Mutating a nanobody against a DUF2849 domain-containing protein

The starting design was a 117-residue nanobody that sat against its target, a DUF2849 domain-containing protein, using all three CDR loops and part of its framework. Every structure and outcome described here was predicted by computation, and none was tested experimentally. Residues are numbered sequentially along each chain, not by an antibody scheme.

Target sequence: MVEKVLTANRLADGISVWLDASGNWVESLQDAFVARHAEAVAALEATGKRSFDENKVVDVNVIDVEEVDGTLRPLRMRERIRAEGPSIPYAPGYSGLAGPKNVAA

Starting nanobody: EVQLVESGGGLVQPGGSLTLSCAASGFTVSSYLMAWYRQAPGKKRELVAYIFINGDTVYMKSVKGRFTISRDNAKNSVYLQMNSLRAEDTAVYYCAAFSKRGRDDYWGQGTLVTVSS

The predicted pose of the binder on its target:
Amino acid sequence: MVEKVLTANRLADGISVWLDASGNWVESLQDAFVARHAEAVAALEATGKRSFDENKVVDVNVIDVEEVDGTLRPLRMRERIRAEGPSIPYAPGYSGLAGPKNVAA
Amino acid sequence: EVQLVESGGGLVQPGGSLTLSCAASGFTVSSYLMAWYRQAPGKKRELVAYIFINGDTVYMKSVKGRFTISRDNAKNSVYLQMNSLRAEDTAVYYCAAFSKRGRDDYWGQGTLVTVSS
Repeated sequence: MVEKVLTANRLADGISVWLDASGNWVESLQDAFVARHAEAVAALEATGKRSFDENKVVDVNVIDVEEVDGTLRPLRMRERIRAEGPSIPYAPGYSGLAGPKNVAA
Repeated sequence: EVQLVESGGGLVQPGGSLTLSCAASGFTVSSYLMAWYRQAPGKKRELVAYIFINGDTVYMKSVKGRFTISRDNAKNSVYLQMNSLRAEDTAVYYCAAFSKRGRDDYWGQGTLVTVSS
């Protein structure tokens, strides 16, 4: 049985977000809807595609989580860091080379 | 006791319409992700449509534009309006409910829809 959540970065401010059962993109992994069946994972994937197409989020991913003493924890370190840190706006186009478009202006 | 009871299945001609109902007891449908799945003989169970707690809906590509999921919180019920039915829509249709943490999943017994001339 695989435990999965849907994550993305909110387009408006770049903050890391997770999809909850209410259909909202929330800023805490702990409020995320957890899919435990292939059927529910298919629903997460469909929702992610719709939210991306509607320009609400970018970098949509379904990630693996585990539950440790009632707390959700991503299996991959990259995702643990995203879930544990304070959210910092993540400008579209950030690469570390040229910077965002507005920096040159 | 939690129960999901589907109804409204039956025999219908291609191009016809049918409304499936799912009456819930033992929990409030507005607090769960509610979904319709279907399973044709010899096939895997597949998602048809679902509705978030906030009312947002998601559909399979093959049914989008033909099927509509809706929720009536006052009747504690979920519906699937099926229009322009095709032979490939023949299946047992299941109502399902998923809790926020996915630990409490509930399924109905299913209702058979047969699309045949």

In CDR2, the binder's F52, I53 and N54 lay along the target stretch from L19 to G23. Binder Y37, L47, Y50 and V58 faced the target helix carrying E39, A43, A46 and T47, where binder D56 also formed a salt bridge with target R50. Binder L33 and F98 both touched target F33, and the rest of CDR3 reached toward target R36, E67 and L72. Each mutant was made from the best design so far, the incumbent, and compared with it.

D56H+G102D scored far below the starting design. Binder D56 had paired with target R50, and the G102 backbone had hydrogen-bonded to target R36. The mutant could not be placed reliably. Losing the negative charge at 56 or the flexibility of glycine at 102 could each have been responsible.

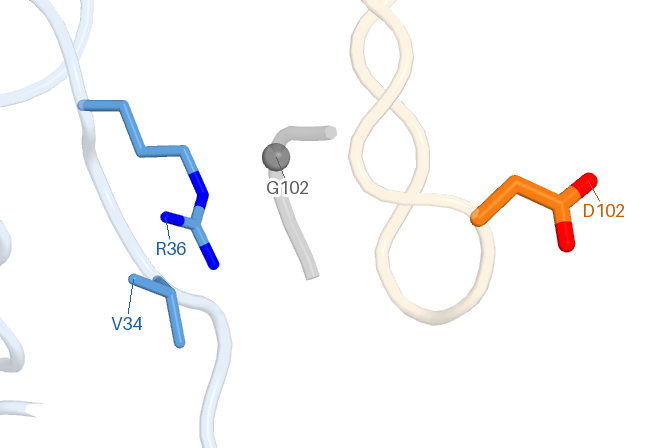
G102D near target V34 and R36, with the mutant laid onto the earlier pose, the old side chain in gray, the new one in orange and target residues in blue. In every panel, a dashed line is a polar contact in that particular model; the description keeps to bonds found in a majority of the models.

S99D scored about level with the incumbent and was not kept. Serine and aspartate alike only grazed target F33, so the new charge in CDR3 probably had little to act on.

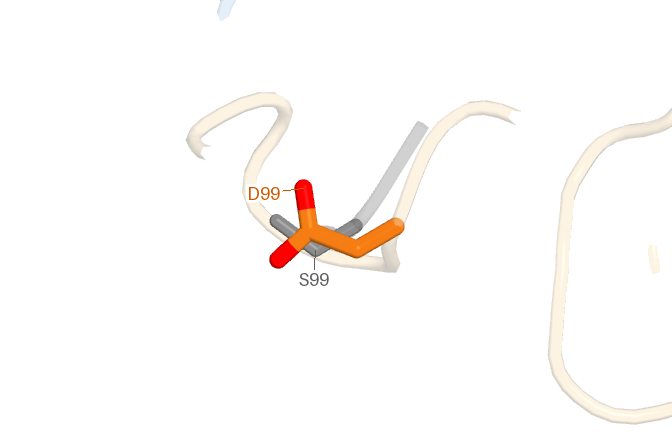
S99D, with no target residue near enough to be drawn.

S99P was predicted to destabilize the complex severely, leaving no dependable binding arrangement. With so little contact to lose, the likelier cause was the backbone: proline restricts its angles and removes an amide hydrogen, which may have distorted CDR3.

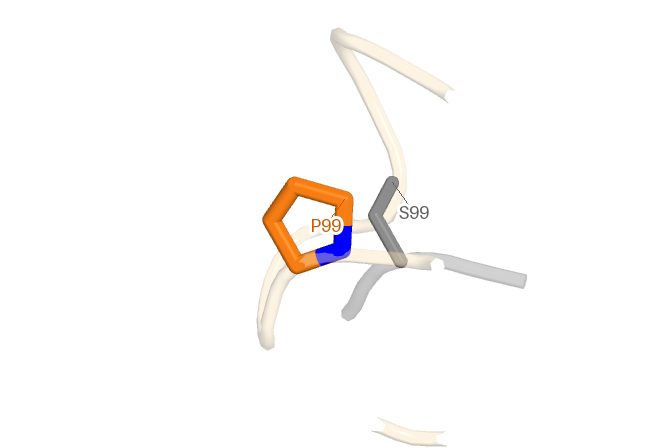
S99P, with no target residue within drawing distance.

With I53H, the modelled interaction got much weaker. Binder I53 had nestled against target A21 and S22 while its backbone hydrogen-bonded to that of A21. The mutant's placement was uncertain, but a flat, polar ring may have fitted this loop poorly.

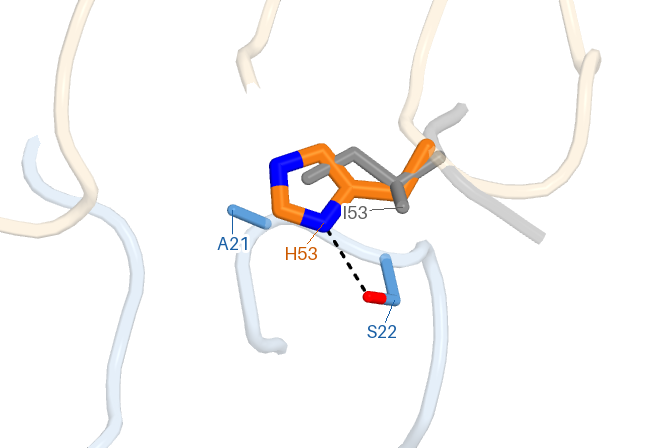
I53H beside target A21 and S22.

Predicted affinity was lower for N54L+K100V. Binder N54 had hydrogen-bonded to the backbone of target S22 through both its main chain and its side chain, and binder K100 had rested on target A21. Leucine cannot make the side-chain bond, but without a trustworthy structure or separate mutants, neither mutation could be singled out.

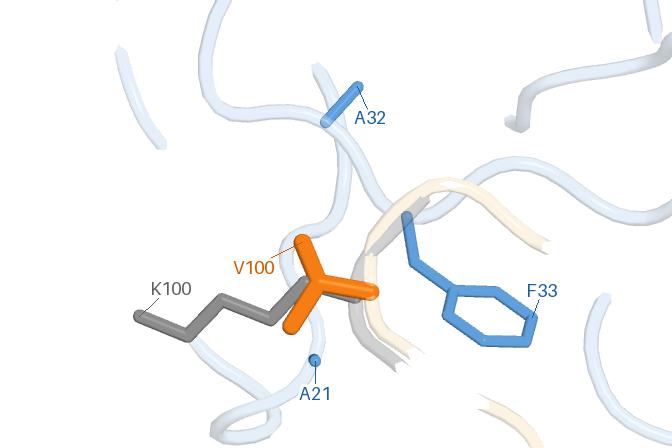
K100V near target A21, A32 and F33.

I53Y+S99N was predicted to impair binding greatly, and its position on the target was unresolved. Binder S99 had made little contact, whereas I53 had lain against target A21 and S22. Together with I53H, this suggested that rings did not suit position 53, although S99N may have contributed.

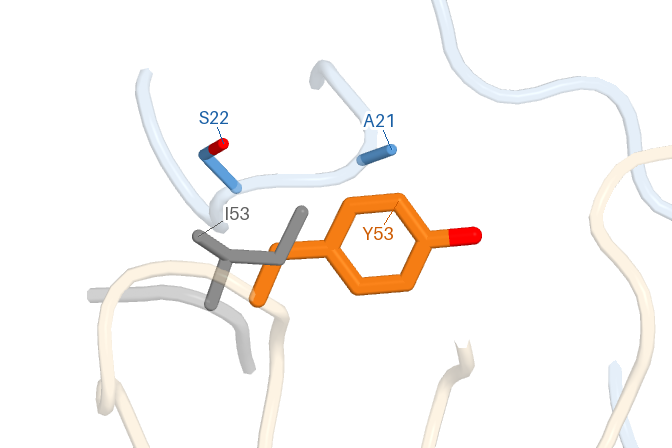
I53Y next to target A21 and S22.

K100I scored far below the incumbent and gave no reliable pose. The lysine's contact with target A21 hardly explained so large a drop. Isoleucine, like the valine tried earlier, is uncharged and branches close to the backbone, and either property may have suited this part of CDR3 badly.

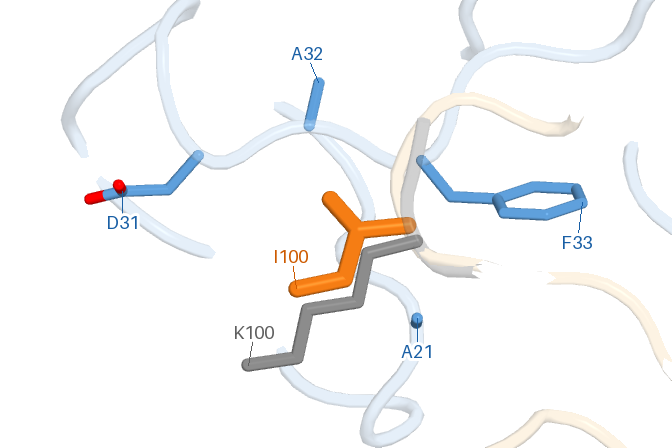
K100I with target A21, D31, A32 and F33.

F52L made the modelled interaction far weaker. The binder's phenylalanine had spanned target L19, S22, G23 and T47, linking the loop region to the helix. Leucine is also hydrophobic but probably lacked the breadth to cover both, though the mutant's placement was too uncertain to show this.

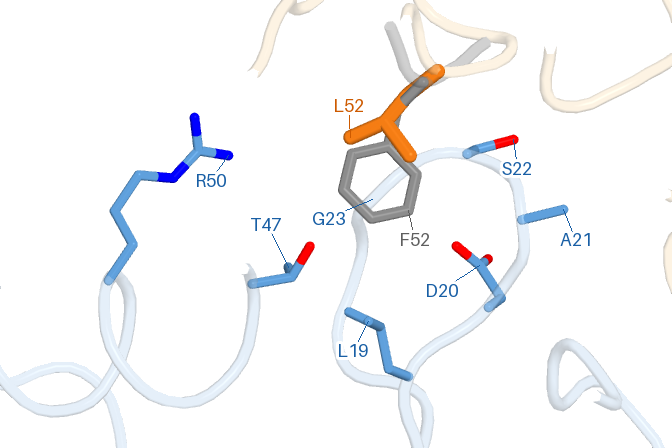
F52L among target L19 to G23, T47 and R50.

L33N was predicted to improve binding and became the incumbent. In CDR1, leucine's nonpolar contacts with target A21 and F33 gave way to a hydrogen bond from asparagine to the A21 backbone. Elsewhere, binder L47 gained contact with target A42, while I53 lost its backbone bond to target A21. The benefit may have come from the new bond or from a small shift in seating.

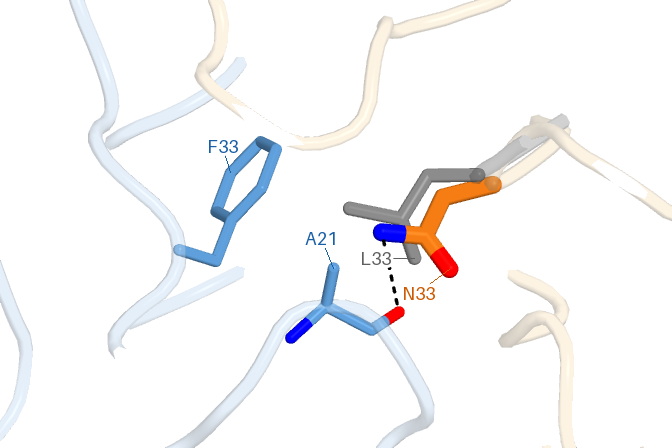
L33N beside target A21 and F33.

On this new background, R103L+D105H was predicted to destabilize the complex greatly. Binder R103 had formed a salt bridge with target E67, despite lying near the like charge of target R36, and binder D105 had hydrogen-bonded to target H37. The mutant had no settled placement, and disturbing either polar contact could have been costly.

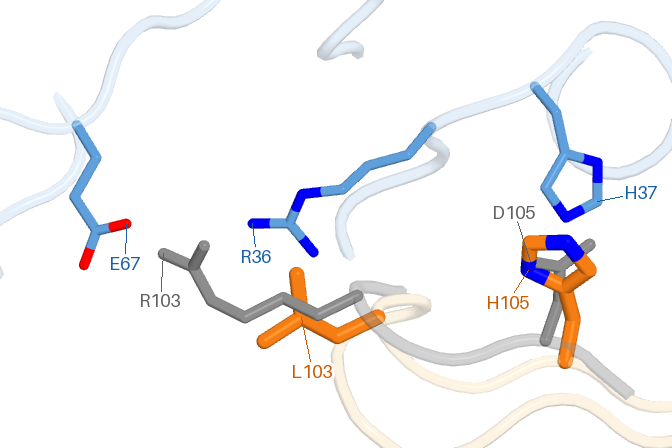
R103L+D105H near target R36, H37 and E67.

Predicted affinity was much lower with V58Q. The binder's valine had sat against A46, T47 and R50 on the target helix. No dependable structure emerged, but a longer, polar side chain plausibly fitted that surface less well than a compact hydrophobic one.

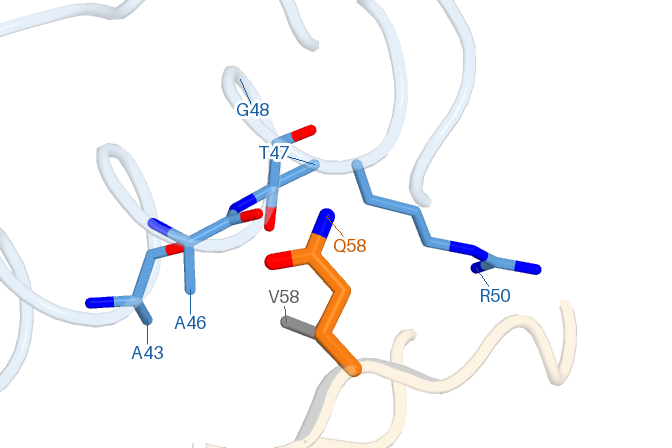
V58Q laid onto the earlier pose, near target A43, A46, T47 and R50.

N33P+Y50F scored above the incumbent and replaced it. Binder P33 rested against target A21 in place of asparagine's hydrogen bond. Binder Y50 had by now lost its starting hydrogen bonds and simply touched target A43, so its hydroxyl was probably dispensable; F50 kept that contact and also reached target F33. Binder K100 gained a salt bridge with target D31 and a backbone bond with target V34, while G102 lost its bond to target R36. Nonpolar packing appeared to suit this patch, though neither mutation could be credited alone.

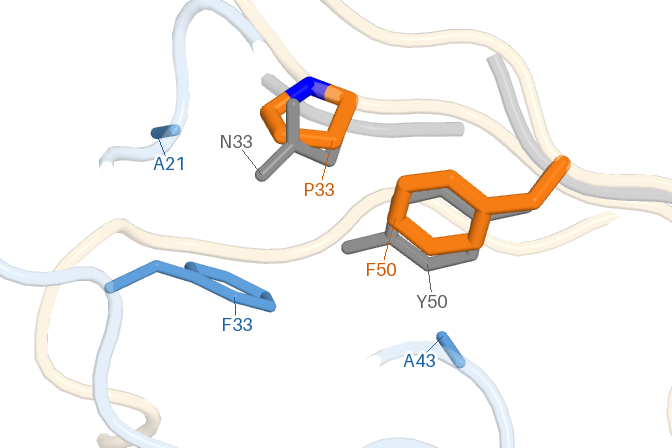
N33P+Y50F with target A21, F33 and A43.

R101I was predicted to impair binding severely. The binder's arginine had hydrogen-bonded to the backbone of target Q30 and lain against target L72. Isoleucine did neither, keeping only the main-chain bond to target R36. Binder G102 regained its own bond to R36, but K100 lost its bond to target V34. Arginine's reach and polar tip seemed to matter here.

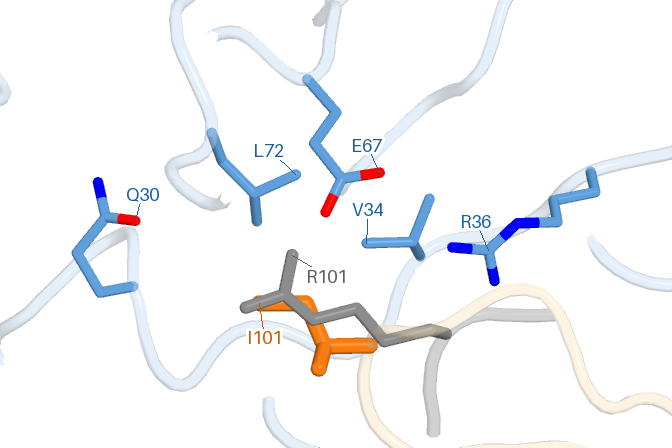
R101I among target Q30, V34, R36, E67 and L72.

The modelled interaction got stronger with F98Y, which was carried forward alongside P33 and F50. The binder's ring stayed against target F33 and A40 and exchanged contact with target H37 for E39, to which the new hydroxyl hydrogen-bonded. Other contacts shifted too: binder L47 met target E39, binder Y37 lost its bond to the E39 backbone, and G102 recovered its bond to target R36. Adding a partner for the glutamate while preserving aromatic packing was the likely advantage.

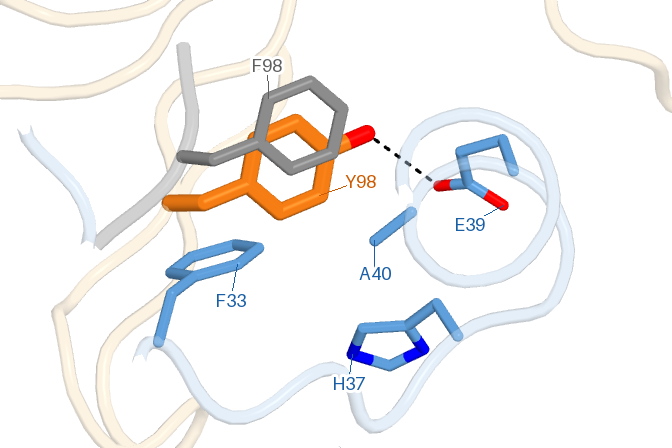
F98Y with target F33, H37, E39 and A40.

R103E left predicted affinity essentially unchanged, so the incumbent stayed. Reversing the charge removed salt bridges to target E3 and E67, but also the like-charge pairing with target R36. The E103 backbone now bonded to R36, and binder D105 formed a salt bridge with it, while Y98, K100 and G102 lost hydrogen bonds. The gains and losses apparently cancelled.

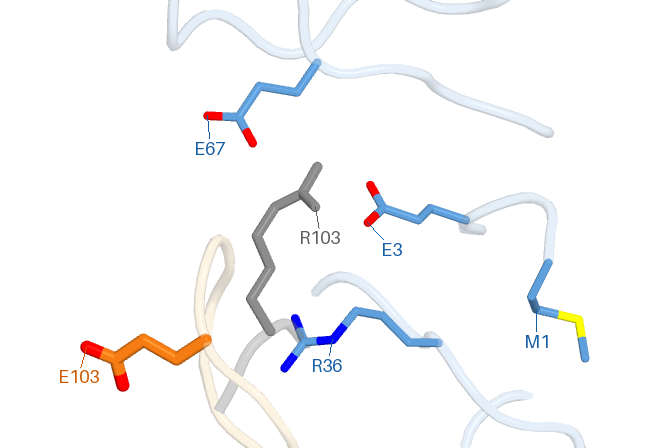
R103E near target M1, E3, R36 and E67.

Y98L+R103Y scored below the incumbent. Binder L98 still touched target F33 but no longer reached target E39 or A40. Binder Y103 traded arginine's salt bridges for packing and hydrogen bonds with target R36 and E67. The result fitted a preference for tyrosine at 98, but either mutation could have caused it.

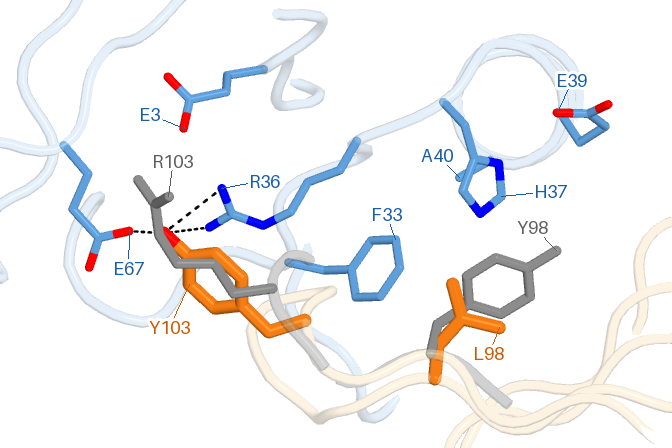
Y98L+R103Y with target residues including F33, R36, E39, A40 and E67.

S99D+R103Y was predicted to destabilize the complex. Binder position 99 remained at the fringe of the interface, while Y103 lay against target R36 and E67 without the former salt bridges. Binder Y98, K100 and R101 lost hydrogen bonds to target E39, V34 and G70, respectively. S99D had been neutral in the starting design, so suspicion fell on R103Y, though it was not tested alone.

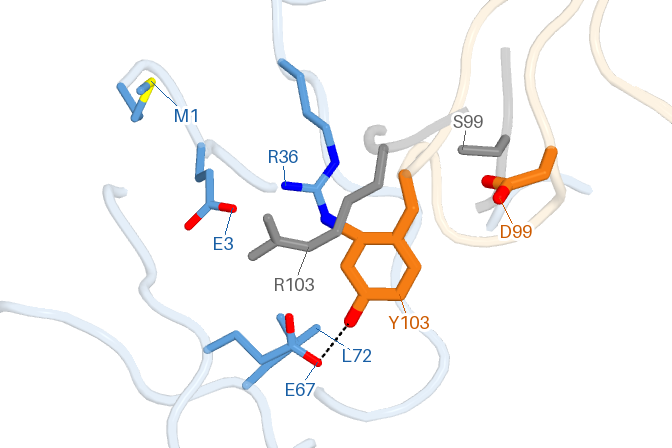
S99D+R103Y near target E3, R36, E67 and L72.

K100R scored on a par with the incumbent and was not adopted. Arginine kept the backbone bond to target V34 but lost lysine's salt bridge with target D31 and its hydrogen bond to target Q30. Those side-chain contacts therefore seemed dispensable, at least while the residue stayed long and positively charged.

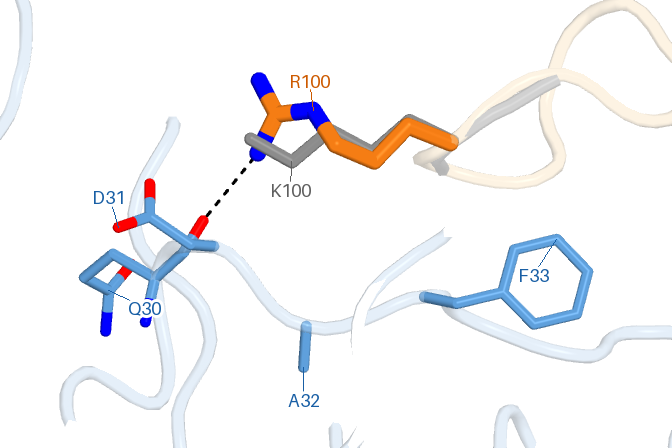
K100R beside target Q30, D31, A32 and F33.

For F52Y+V58S, predicted affinity was far lower. Binder Y52 kept phenylalanine's contacts and added a hydrogen bond to target T47, but S58 scarcely reached target A43, A46 and T47, which valine had covered. CDR3 also shifted, losing bonds from Y98 to target E39 and from R101 to target E67. Poorer packing on the helix would agree with V58Q, although a cost from the hydroxyl at 52 could not be excluded.

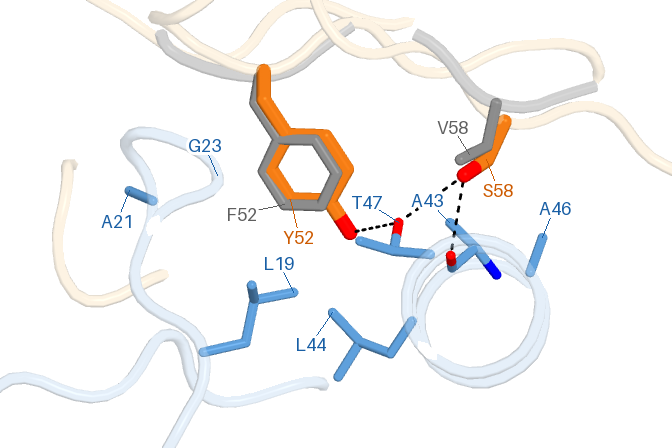
F52Y+V58S with target residues including L19, G23, A43, A46 and T47.

The best design overall carried L33P+Y50F+F98Y, having reached proline by way of asparagine. It scored far above the starting design, and its interface was predicted with confidence.

Final nanobody: EVQLVESGGGLVQPGGSLTLSCAASGFTVSSYPMAWYRQAPGKKRELVAFIFINGDTVYMKSVKGRFTISRDNAKNSVYLQMNSLRAEDTAVYYCAAYSKRGRDDYWGQGTLVTVSS

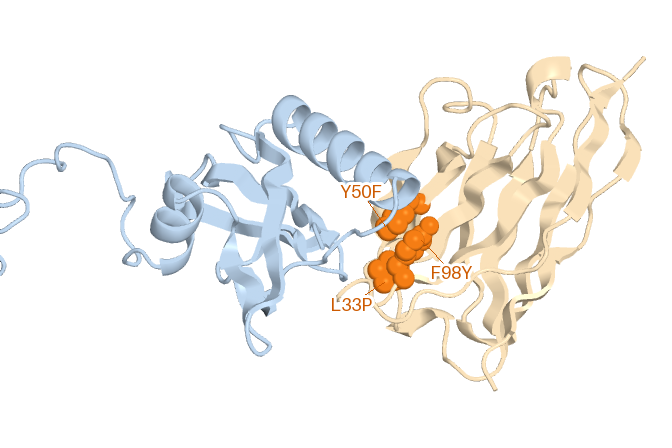
The whole final complex, with the target in pale blue, the binder in pale orange and side chains that differ from the start as orange spheres.

Taken together, the predictions favored a largely nonpolar center over target A21, F33 and A43, supplied by binder P33 and F50, with Y98 adding both a ring and a hydrogen bond to target E39. In CDR2 they favored a broad aromatic F52 between the target's loop and helix, flanked by aliphatic I53 and V58. Binder N54, D56, G102 and D105 made polar contacts with target S22, R50, R36 and H37, respectively, but were changed only in double mutants, so their individual worth remained uncertain.

In CDR3, the predictions favored a long, positive side chain at 100 and arginine at 101, while position 103, facing mixed target charges, accepted arginine or glutamate. They disfavored leucine at 52, histidine at 53, glutamine at 58, proline at 99 and isoleucine at 100 or 101. Double mutants also cast doubt on tyrosine at 53 or 103 and serine at 58.